The target is the FKBP-type domain of mouse peptidyl-prolyl cis-trans isomerase FKBP7.

Target sequence: GDLLNAHYDGYLAKDGSKFYCSRTQDEGHPKWFVLGVGHVIKGLDIAMMDMCPGEKRKVIIPPSFAYGKEGYAEGKIPPNATLMFEIELYAVT

Starting nanobody, numbered sequentially along the chain: QVQLVESGGGLVQAGGSLRLSCAASGLPFELYSMGWFRQAPGKEREFVAAIDIMDLTNYADSVKGRFTISRDNSKNTQYLQMNSLKPEDTAVYYCAAKLTVYGYEEEDFDYWGQGTQVTVSS

Co-folded model of the target and the binder:
Amino acid sequence: GDLLNAHYDGYLAKDGSKFYCSRTQDEGHPKWFVLGVGHVIKGLDIAMMDMCPGEKRKVIIPPSFAYGKEGYAEGKIPPNATLMFEIELYAVT
Amino acid sequence: QVQLVESGGGLVQAGGSLRLSCAASGLPFELYSMGWFRQAPGKEREFVAAIDIMDLTNYADSVKGRFTISRDNSKNTQYLQMNSLKPEDTAVYYCAAKLTVYGYEEEDFDYWGQGTQVTVSS
Repeated sequence: GDLLNAHYDGYLAKDGSKFYCSRTQDEGHPKWFVLGVGHVIKGLDIAMMDMCPGEKRKVIIPPSFAYGKEGYAEGKIPPNATLMFEIELYAVT
Repeated sequence: QVQLVESGGGLVQAGGSLRLSCAASGLPFELYSMGWFRQAPGKEREFVAAIDIMDLTNYADSVKGRFTISRDNSKNTQYLQMNSLKPEDTAVYYCAAKLTVYGYEEEDFDYWGQGTQVTVSS
């Protein structure tokens, strides 16, 4: 249940297209996450579990740890999409 | 205590538009996925739309292209813009919130508003 504060960007791994940028939301403030409770996709939960404040990480997340064969958001995340996230962690509380 | 309070419902003619609002209090709004469900007389409550913490949206097939969900974290409020309304859209519309990323069934949502009536006349 740790609370993490981070910026992150999400991409479709297949073609590099960006589907999310945290810096364009909430006046540019880093976003808060809760680990271990299903708050985020499984791949992000795993990837952030051992990150330290100040760390930047690029992670590749297979569809079984992301949105699976159904996809998400009206095809913005296609079926069976592998995702890539760039994560910059600011704080763990 | 968490409260979700809907507003903006009412009577409108077919082809018209309404904008529903749901103001949230008692929760860290930016951490929650927000959604709308509706229940017509004699029917089960059904999913309408949802918006997650990344502003990614999902819609029921029956409303795609006509309804738009949005959120404003600075006001702890989500919105449902309903265009091209049909008599079949007549229902009580409920605001709902969940922390978890997966699932759009009724049981996946943790908090619910009291509902607002939308009536679309022919």

All structures and outcomes described here are computational predictions, and none has been measured.

## Trial 1: Tyr102 in CDR3

The swap p.Tyr102Asp ranks far worse than the starting design, which remains the running best. The binder's Tyr102 lies against the target's Ile41 and hydrogen-bonds to the backbone of Lys42 and Ala66. With aspartate, the model cannot place the binder reliably. A short, charged side chain probably lacks both the reach to those backbone groups and a surface suited to isoleucine.

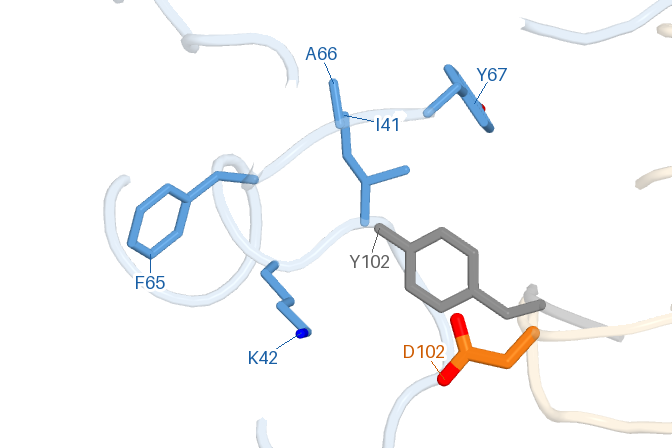
The p.Tyr102Asp variant laid onto the earlier pose, with the old side chain gray, the new one orange, and target residues including Ile41, Lys42 and Ala66 blue. In every panel, a dashed line is a polar contact in that particular model; the text counts only contacts that most of the models share.

## Trial 2: Leu31 in CDR1

With p.Leu31Phe, the design ranks far worse than the running best. The binder's Leu31 rests against the target's Trp32 and His39, with a backbone hydrogen bond to the latter. The variant's binding mode is uncertain. Phenylalanine preserves hydrophobicity, so the likelier difficulty is fitting a larger, rigid ring beside these aromatic residues.

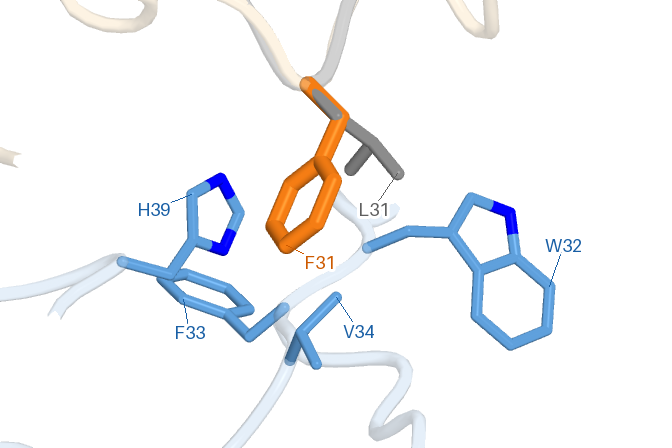
The p.Leu31Phe variant laid onto the earlier pose, beside the target's Trp32 and His39.

## Trial 3: Met54 in CDR2

The swap p.Met54Trp ranks worse and is set aside. The binder's Met54 contacts the target's Tyr8 and Tyr20. Tryptophan keeps both, reaches Phe19, Leu44 and Phe85, and forms a hydrogen bond to Tyr8 and a backbone hydrogen bond to Gln25. Nearby, the binder's Ile53 gains contact with the target's His39, while its Asp55 loses a hydrogen bond to Gln25. The bulky indole may be accommodated only by shifting the loop, and the richer contacts do not yield a better design.

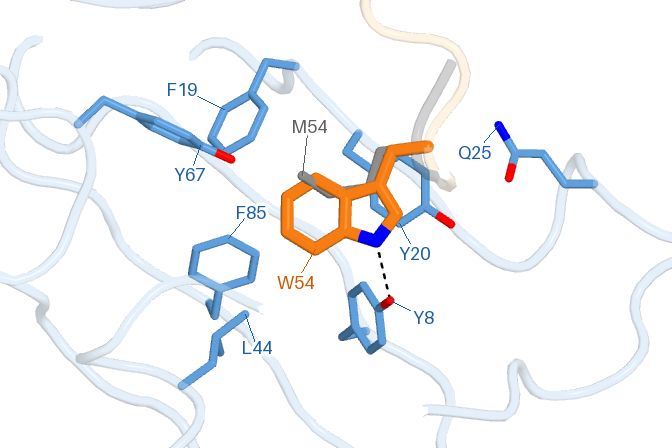
The p.Met54Trp swap among target residues including Tyr8, Phe19, Tyr20, Gln25, Leu44 and Phe85.

## Trial 4: Met54 in CDR2

A different aromatic swap, p.Met54Tyr, ranks far worse than the running best. Methionine's contacts with the target's Tyr8 and Tyr20 give way to a complex too uncertain to interpret. Since tyrosine is smaller than tryptophan, size alone cannot be the cause. Methionine's flexibility may let it adapt to this aromatic site as neither ring can.

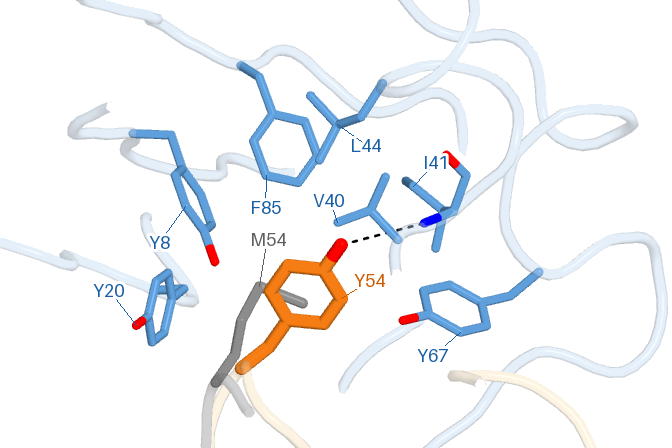
The p.Met54Tyr swap, with target residues including Tyr8 and Tyr20.

## Trial 5: Val101 in CDR3

Introducing p.Val101Asn makes the design rank far worse. The binder's Val101 shares a main-chain hydrogen bond with the target's Gly38 and nestles against His39, Val40 and Ile41. The variant has no dependable predicted placement. Asparagine is close to valine in size, but its amide needs hydrogen-bonding partners that this largely nonpolar patch probably cannot supply.

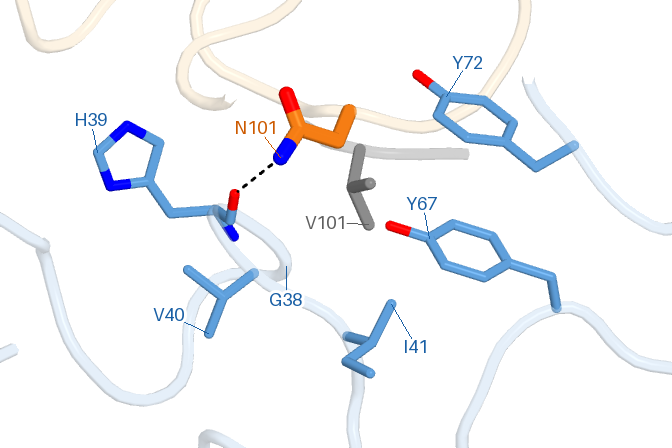
The p.Val101Asn swap beside the target's Gly38, His39, Val40 and Ile41.

## Trial 6: Asn58 in CDR2

The p.Asn58His variant ranks far worse, leaving the starting design as the running best. The binder's Asn58 lies along the target's Tyr72 and hydrogen-bonds to the backbone of Ala73. With histidine, the model settles on no trustworthy arrangement. An imidazole can also form hydrogen bonds, but its bulk and geometry may prevent it from reproducing this one.

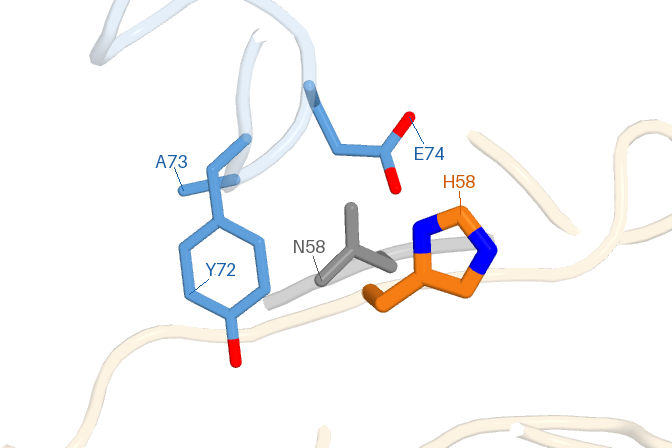
The p.Asn58His swap near the target's Tyr72, Ala73 and Glu74.

## Trial 7: Thr57 in CDR2

The swap p.Thr57Ala ranks better and becomes the running best. Threonine and alanine at this binder position both only graze the target's Ala73 and Glu74. Elsewhere, the binder's Tyr104 stops lying closely against the target's Tyr72, though their hydrogen bond remains. These contacts do not explain the gain. Removing a branched side chain may help the loop settle between Leu56 and Asn58, binder residues that both engage Tyr72.

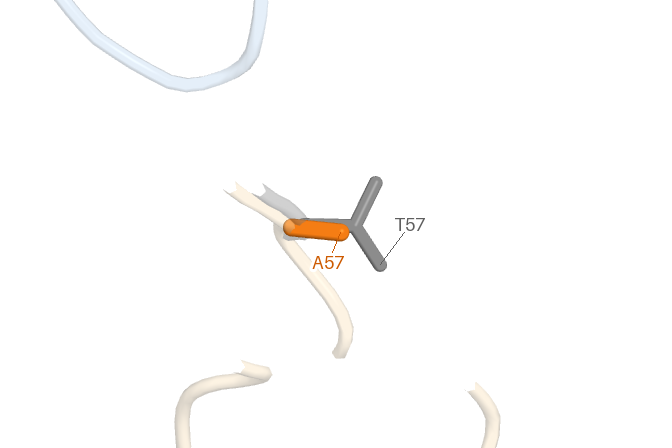
The p.Thr57Ala swap, with no target residue close enough to be drawn.

## Trial 8: Ala57 in CDR2

Made on the new running best, p.Ala57Val ranks worse, so alanine stays. Valine has the same marginal contact with the target's Ala73 and Glu74, and the binder's Tyr104 regains its close contact with the target's Tyr72. Valine and threonine differ in polarity but both branch at the beta carbon, which suggests that shape is what counts against them here.

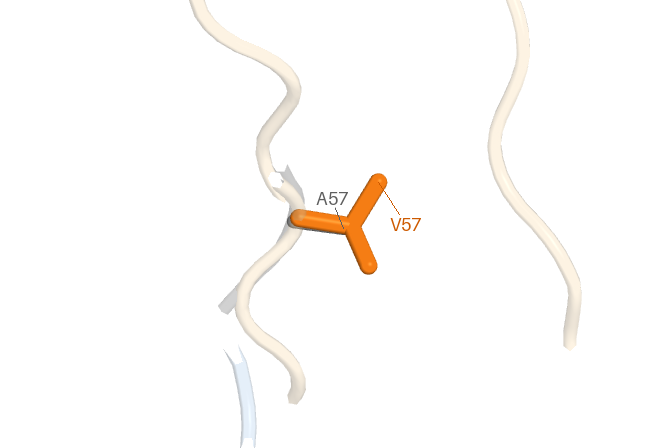
The p.Ala57Val swap, with no target residue near enough to show.

## Trial 9: Asn58 in CDR2

The design carrying p.Asn58Trp ranks far worse than the running best. Where asparagine meets the target's Tyr72 and the backbone of Ala73, tryptophan leaves the binder's position in doubt. An indole could in principle stack on tyrosine, but like histidine it seems a poor substitute for a compact amide with a well-placed hydrogen bond.

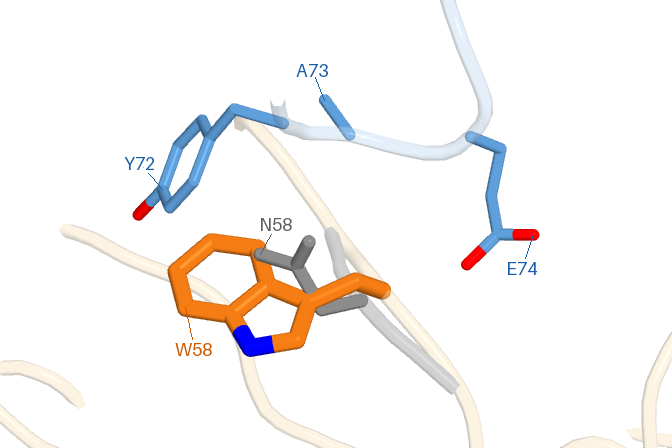
The p.Asn58Trp variant laid onto the earlier pose, near the target's Tyr72, Ala73 and Glu74.

## Trial 10: Val101 in CDR3

With p.Val101Lys, the design ranks far worse. Valine's main-chain hydrogen bond to the target's Gly38 and its contacts with His39, Val40 and Ile41 disappear, and lysine merely brushes Gly38. The binder's neighboring Tyr102 also loses its bond to the target's Ala66 backbone, although the binder's Leu31 picks up the target's Leu3. Together with the asparagine result, this suggests that a compact hydrophobic side chain is needed to seat this stretch of CDR3.

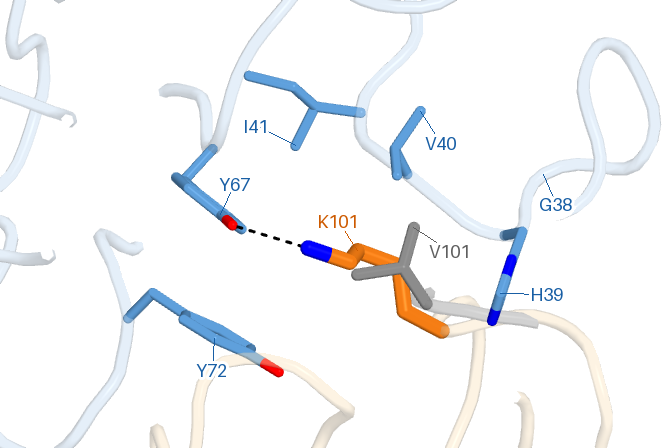
The p.Val101Lys swap, with target residues including Gly38, His39, Val40 and Ile41.

## Trial 11: Asn58 in CDR2

The swap p.Asn58Ala ranks far worse than the running best, and the complex again cannot be modelled with confidence. Alanine has no side-chain group to bond with the target's Ala73 backbone and little surface to offer Tyr72. Because a small replacement fares poorly just as the larger ones do, crowding cannot be the whole explanation. The asparagine amide itself appears to matter.

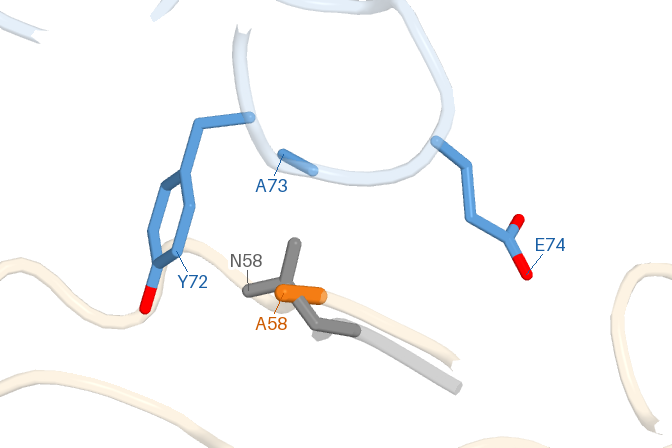
The p.Asn58Ala swap beside the target's Tyr72, Ala73 and Glu74.

## Trial 12: Glu105 in CDR3

The charge reversal p.Glu105Arg ranks better and joins Ala57 in the running best. Neither glutamate nor arginine makes a persistent contact with the target, so direct interactions do not account for the result. The binder's Glu105 begins an acidic run that continues through Glu106, Glu107 and Asp108. A positive charge might ease repulsion within that loop, though this is conjecture.

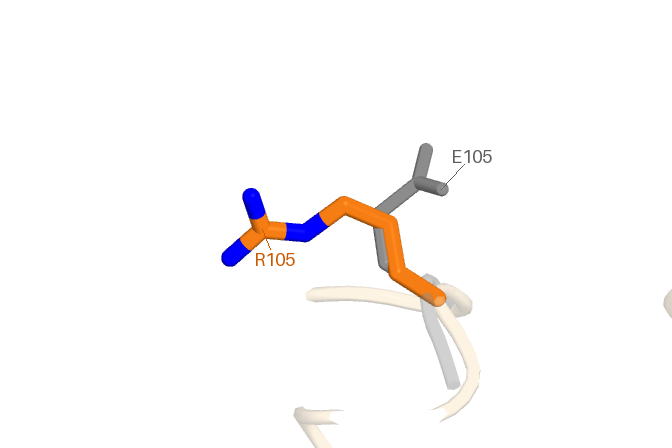
The p.Glu105Arg swap, with no target residue within drawing distance.

## Trial 13: Tyr104 in CDR3

With p.Tyr104Phe, the design ranks better, and the swap is carried forward alongside Ala57 and Arg105. The binder's Tyr104 hydrogen-bonds to the target's Tyr72, whereas phenylalanine, lacking the hydroxyl, makes only glancing contact with it. The bond is evidently dispensable in the model, although its loss does not explain an improvement. It may repay too little of the cost of taking a hydroxyl out of water.

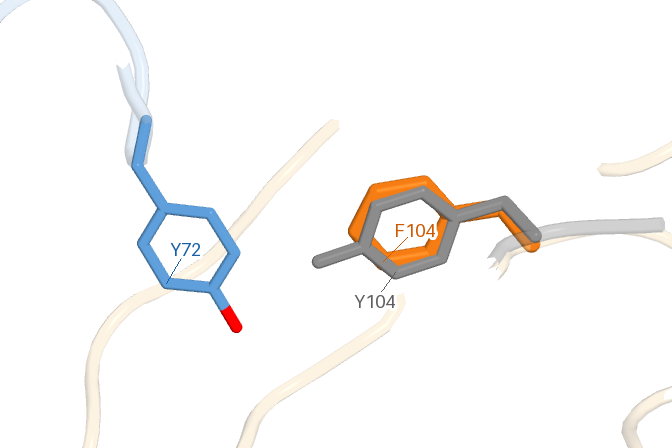
The p.Tyr104Phe swap next to the target's Tyr72.

## Trial 14: Thr100 in CDR3

The p.Thr100Ala variant ranks worse than the running best and is dropped. The binder's Thr100 sits against the target's Gly38, while alanine only skims Gly38 and His39. Glycine leaves the target's main chain exposed, and threonine probably has the bulk needed to cover it. The same substitution that helps at peripheral position 57 here takes away a close contact.

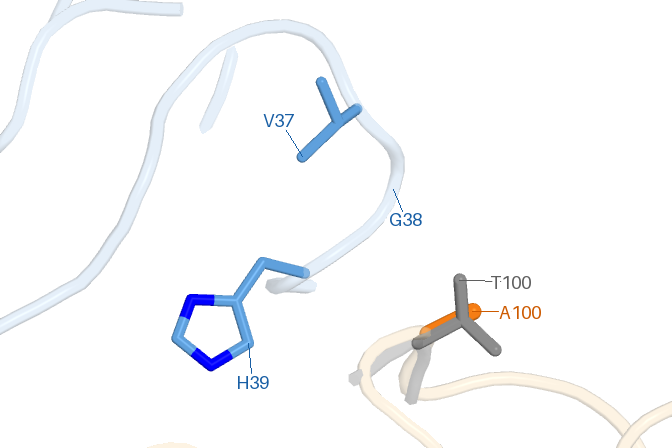
The p.Thr100Ala swap near the target's Val37, Gly38 and His39.

## Trial 15: Ala57 in CDR2

The swap p.Ala57Ser ranks about the same as the running best, which keeps its alanine. Serine likewise stays at the fringe of the target's Ala73 and Glu74. A hydroxyl is therefore tolerated here, strengthening the inference that branching, more than polarity, disadvantages threonine and valine.

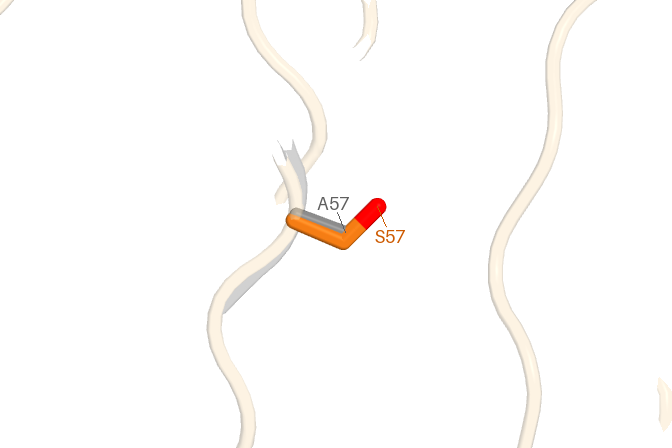
The p.Ala57Ser swap, with no target residue close enough to appear.

## Trial 16: Asp52 in CDR2

Making p.Asp52Val leaves the design ranking far worse. The binder's Asp52 both touches and hydrogen-bonds to the target's Tyr72, and with valine the predicted docking becomes unreliable. A carboxylate is a good acceptor for a tyrosine hydroxyl, a role valine cannot fill. This bond to Tyr72 seems more important than the one from position 104, although valine could also disturb the loop's shape.

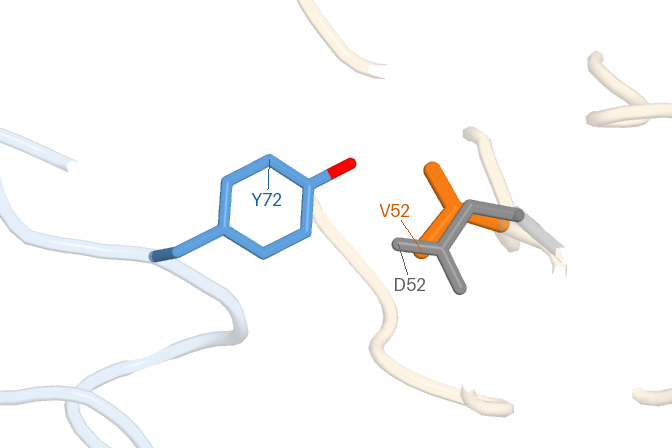
The p.Asp52Val swap beside the target's Tyr72.

## Trial 17: Met54 in CDR2

The conservative swap p.Met54Leu ranks far worse than the running best. Methionine fits against the target's Tyr8 and Tyr20, but leucine gives no credible model of the complex despite its similar size and hydrophobicity. Considered with tryptophan and tyrosine, this suggests a preference for a slender, unbranched chain, perhaps helped by sulfur's favorable interaction with aromatic rings.

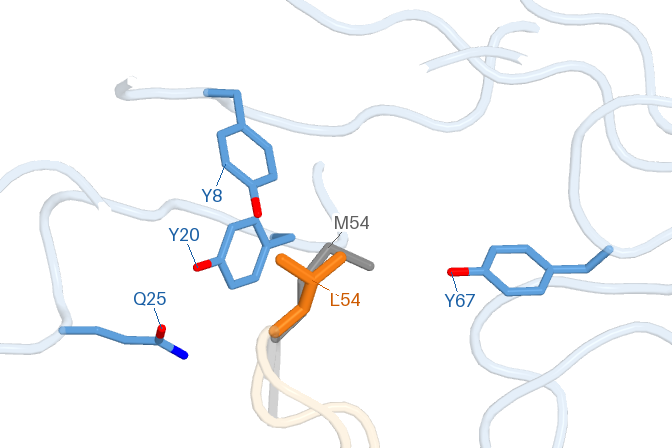
The p.Met54Leu swap among the target's Tyr8, Tyr20, Gln25 and Tyr67.

## Trial 18: Leu99 in CDR3

With p.Leu99Met, the ranking is essentially unchanged, and leucine is retained. The binder's Leu99 contacts the target's His39, and methionine preserves that contact while extending to Val34. Either hydrophobic side chain appears adequate, and the added reach brings no clear benefit.

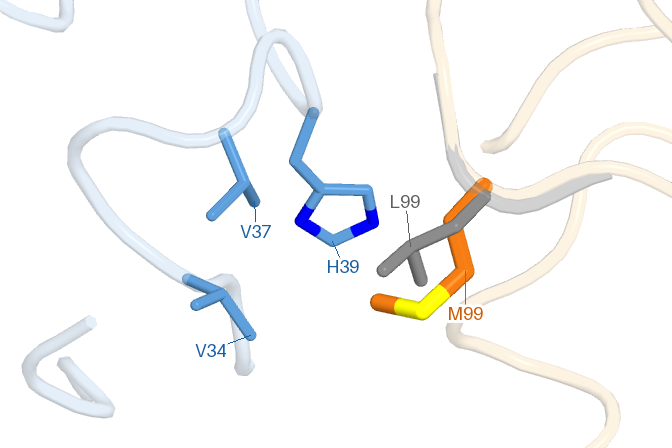
The p.Leu99Met swap near the target's Val34, Val37 and His39.

## The resulting design and the target's preferences

The best design overall carries p.Thr57Ala + p.Tyr104Phe + p.Glu105Arg. It ranks far better than the starting nanobody, and its interface is predicted with confidence.

Final sequence: QVQLVESGGGLVQAGGSLRLSCAASGLPFELYSMGWFRQAPGKEREFVAAIDIMDLANYADSVKGRFTISRDNSKNTQYLQMNSLKPEDTAVYYCAAKLTVYGFREEDFDYWGQGTQVTVSS

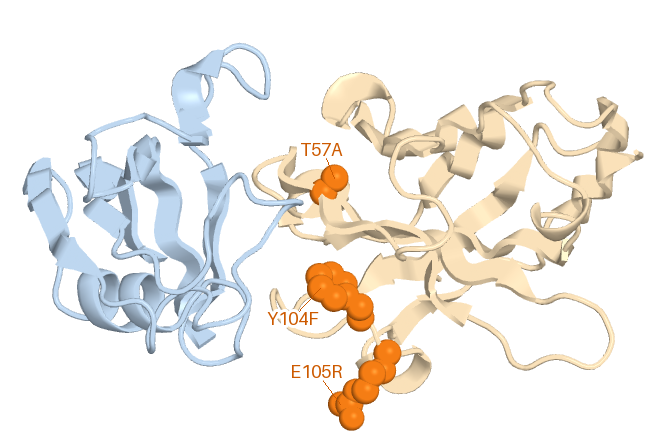
The whole final complex, with the target pale blue, the binder pale orange and the side chains that differ from the start as orange spheres.

The predictions favor preserving the main contacts in all three binder loops. Along the target's stretch from Gly38 to Lys42, they favor threonine at binder position 100, a compact hydrophobic valine at 101, and a tyrosine at 102 that covers Ile41 and bonds to the Lys42 and Ala66 backbone. The target's His39 is also met by the binder's Leu31 and by either leucine or methionine at 99.

In CDR2, the target's Tyr8 and Tyr20 are best served by flexible Met54, while its Tyr72 and Ala73 favor the short polar side chains of Asp52 and Asn58. Other modelled contacts persist but are untested by swaps. These join the binder's Ile53 to the target's Lys31, Asp55 to Gln25, Leu56 to Phe19 and Tyr72, Asn73 to Asp26, and Tyr59 and Lys64 to Glu74, the last through a salt bridge.

The predictions disfavor aromatic rings at binder positions 31, 54 and 58, leucine at 54, alanine at 58 or 100, valine at 52, polar or charged replacements at 101, and aspartate at 102. The gains come from the margins of the interface, where the model favors a small, unbranched residue at 57, phenylalanine at 104 and arginine at 105.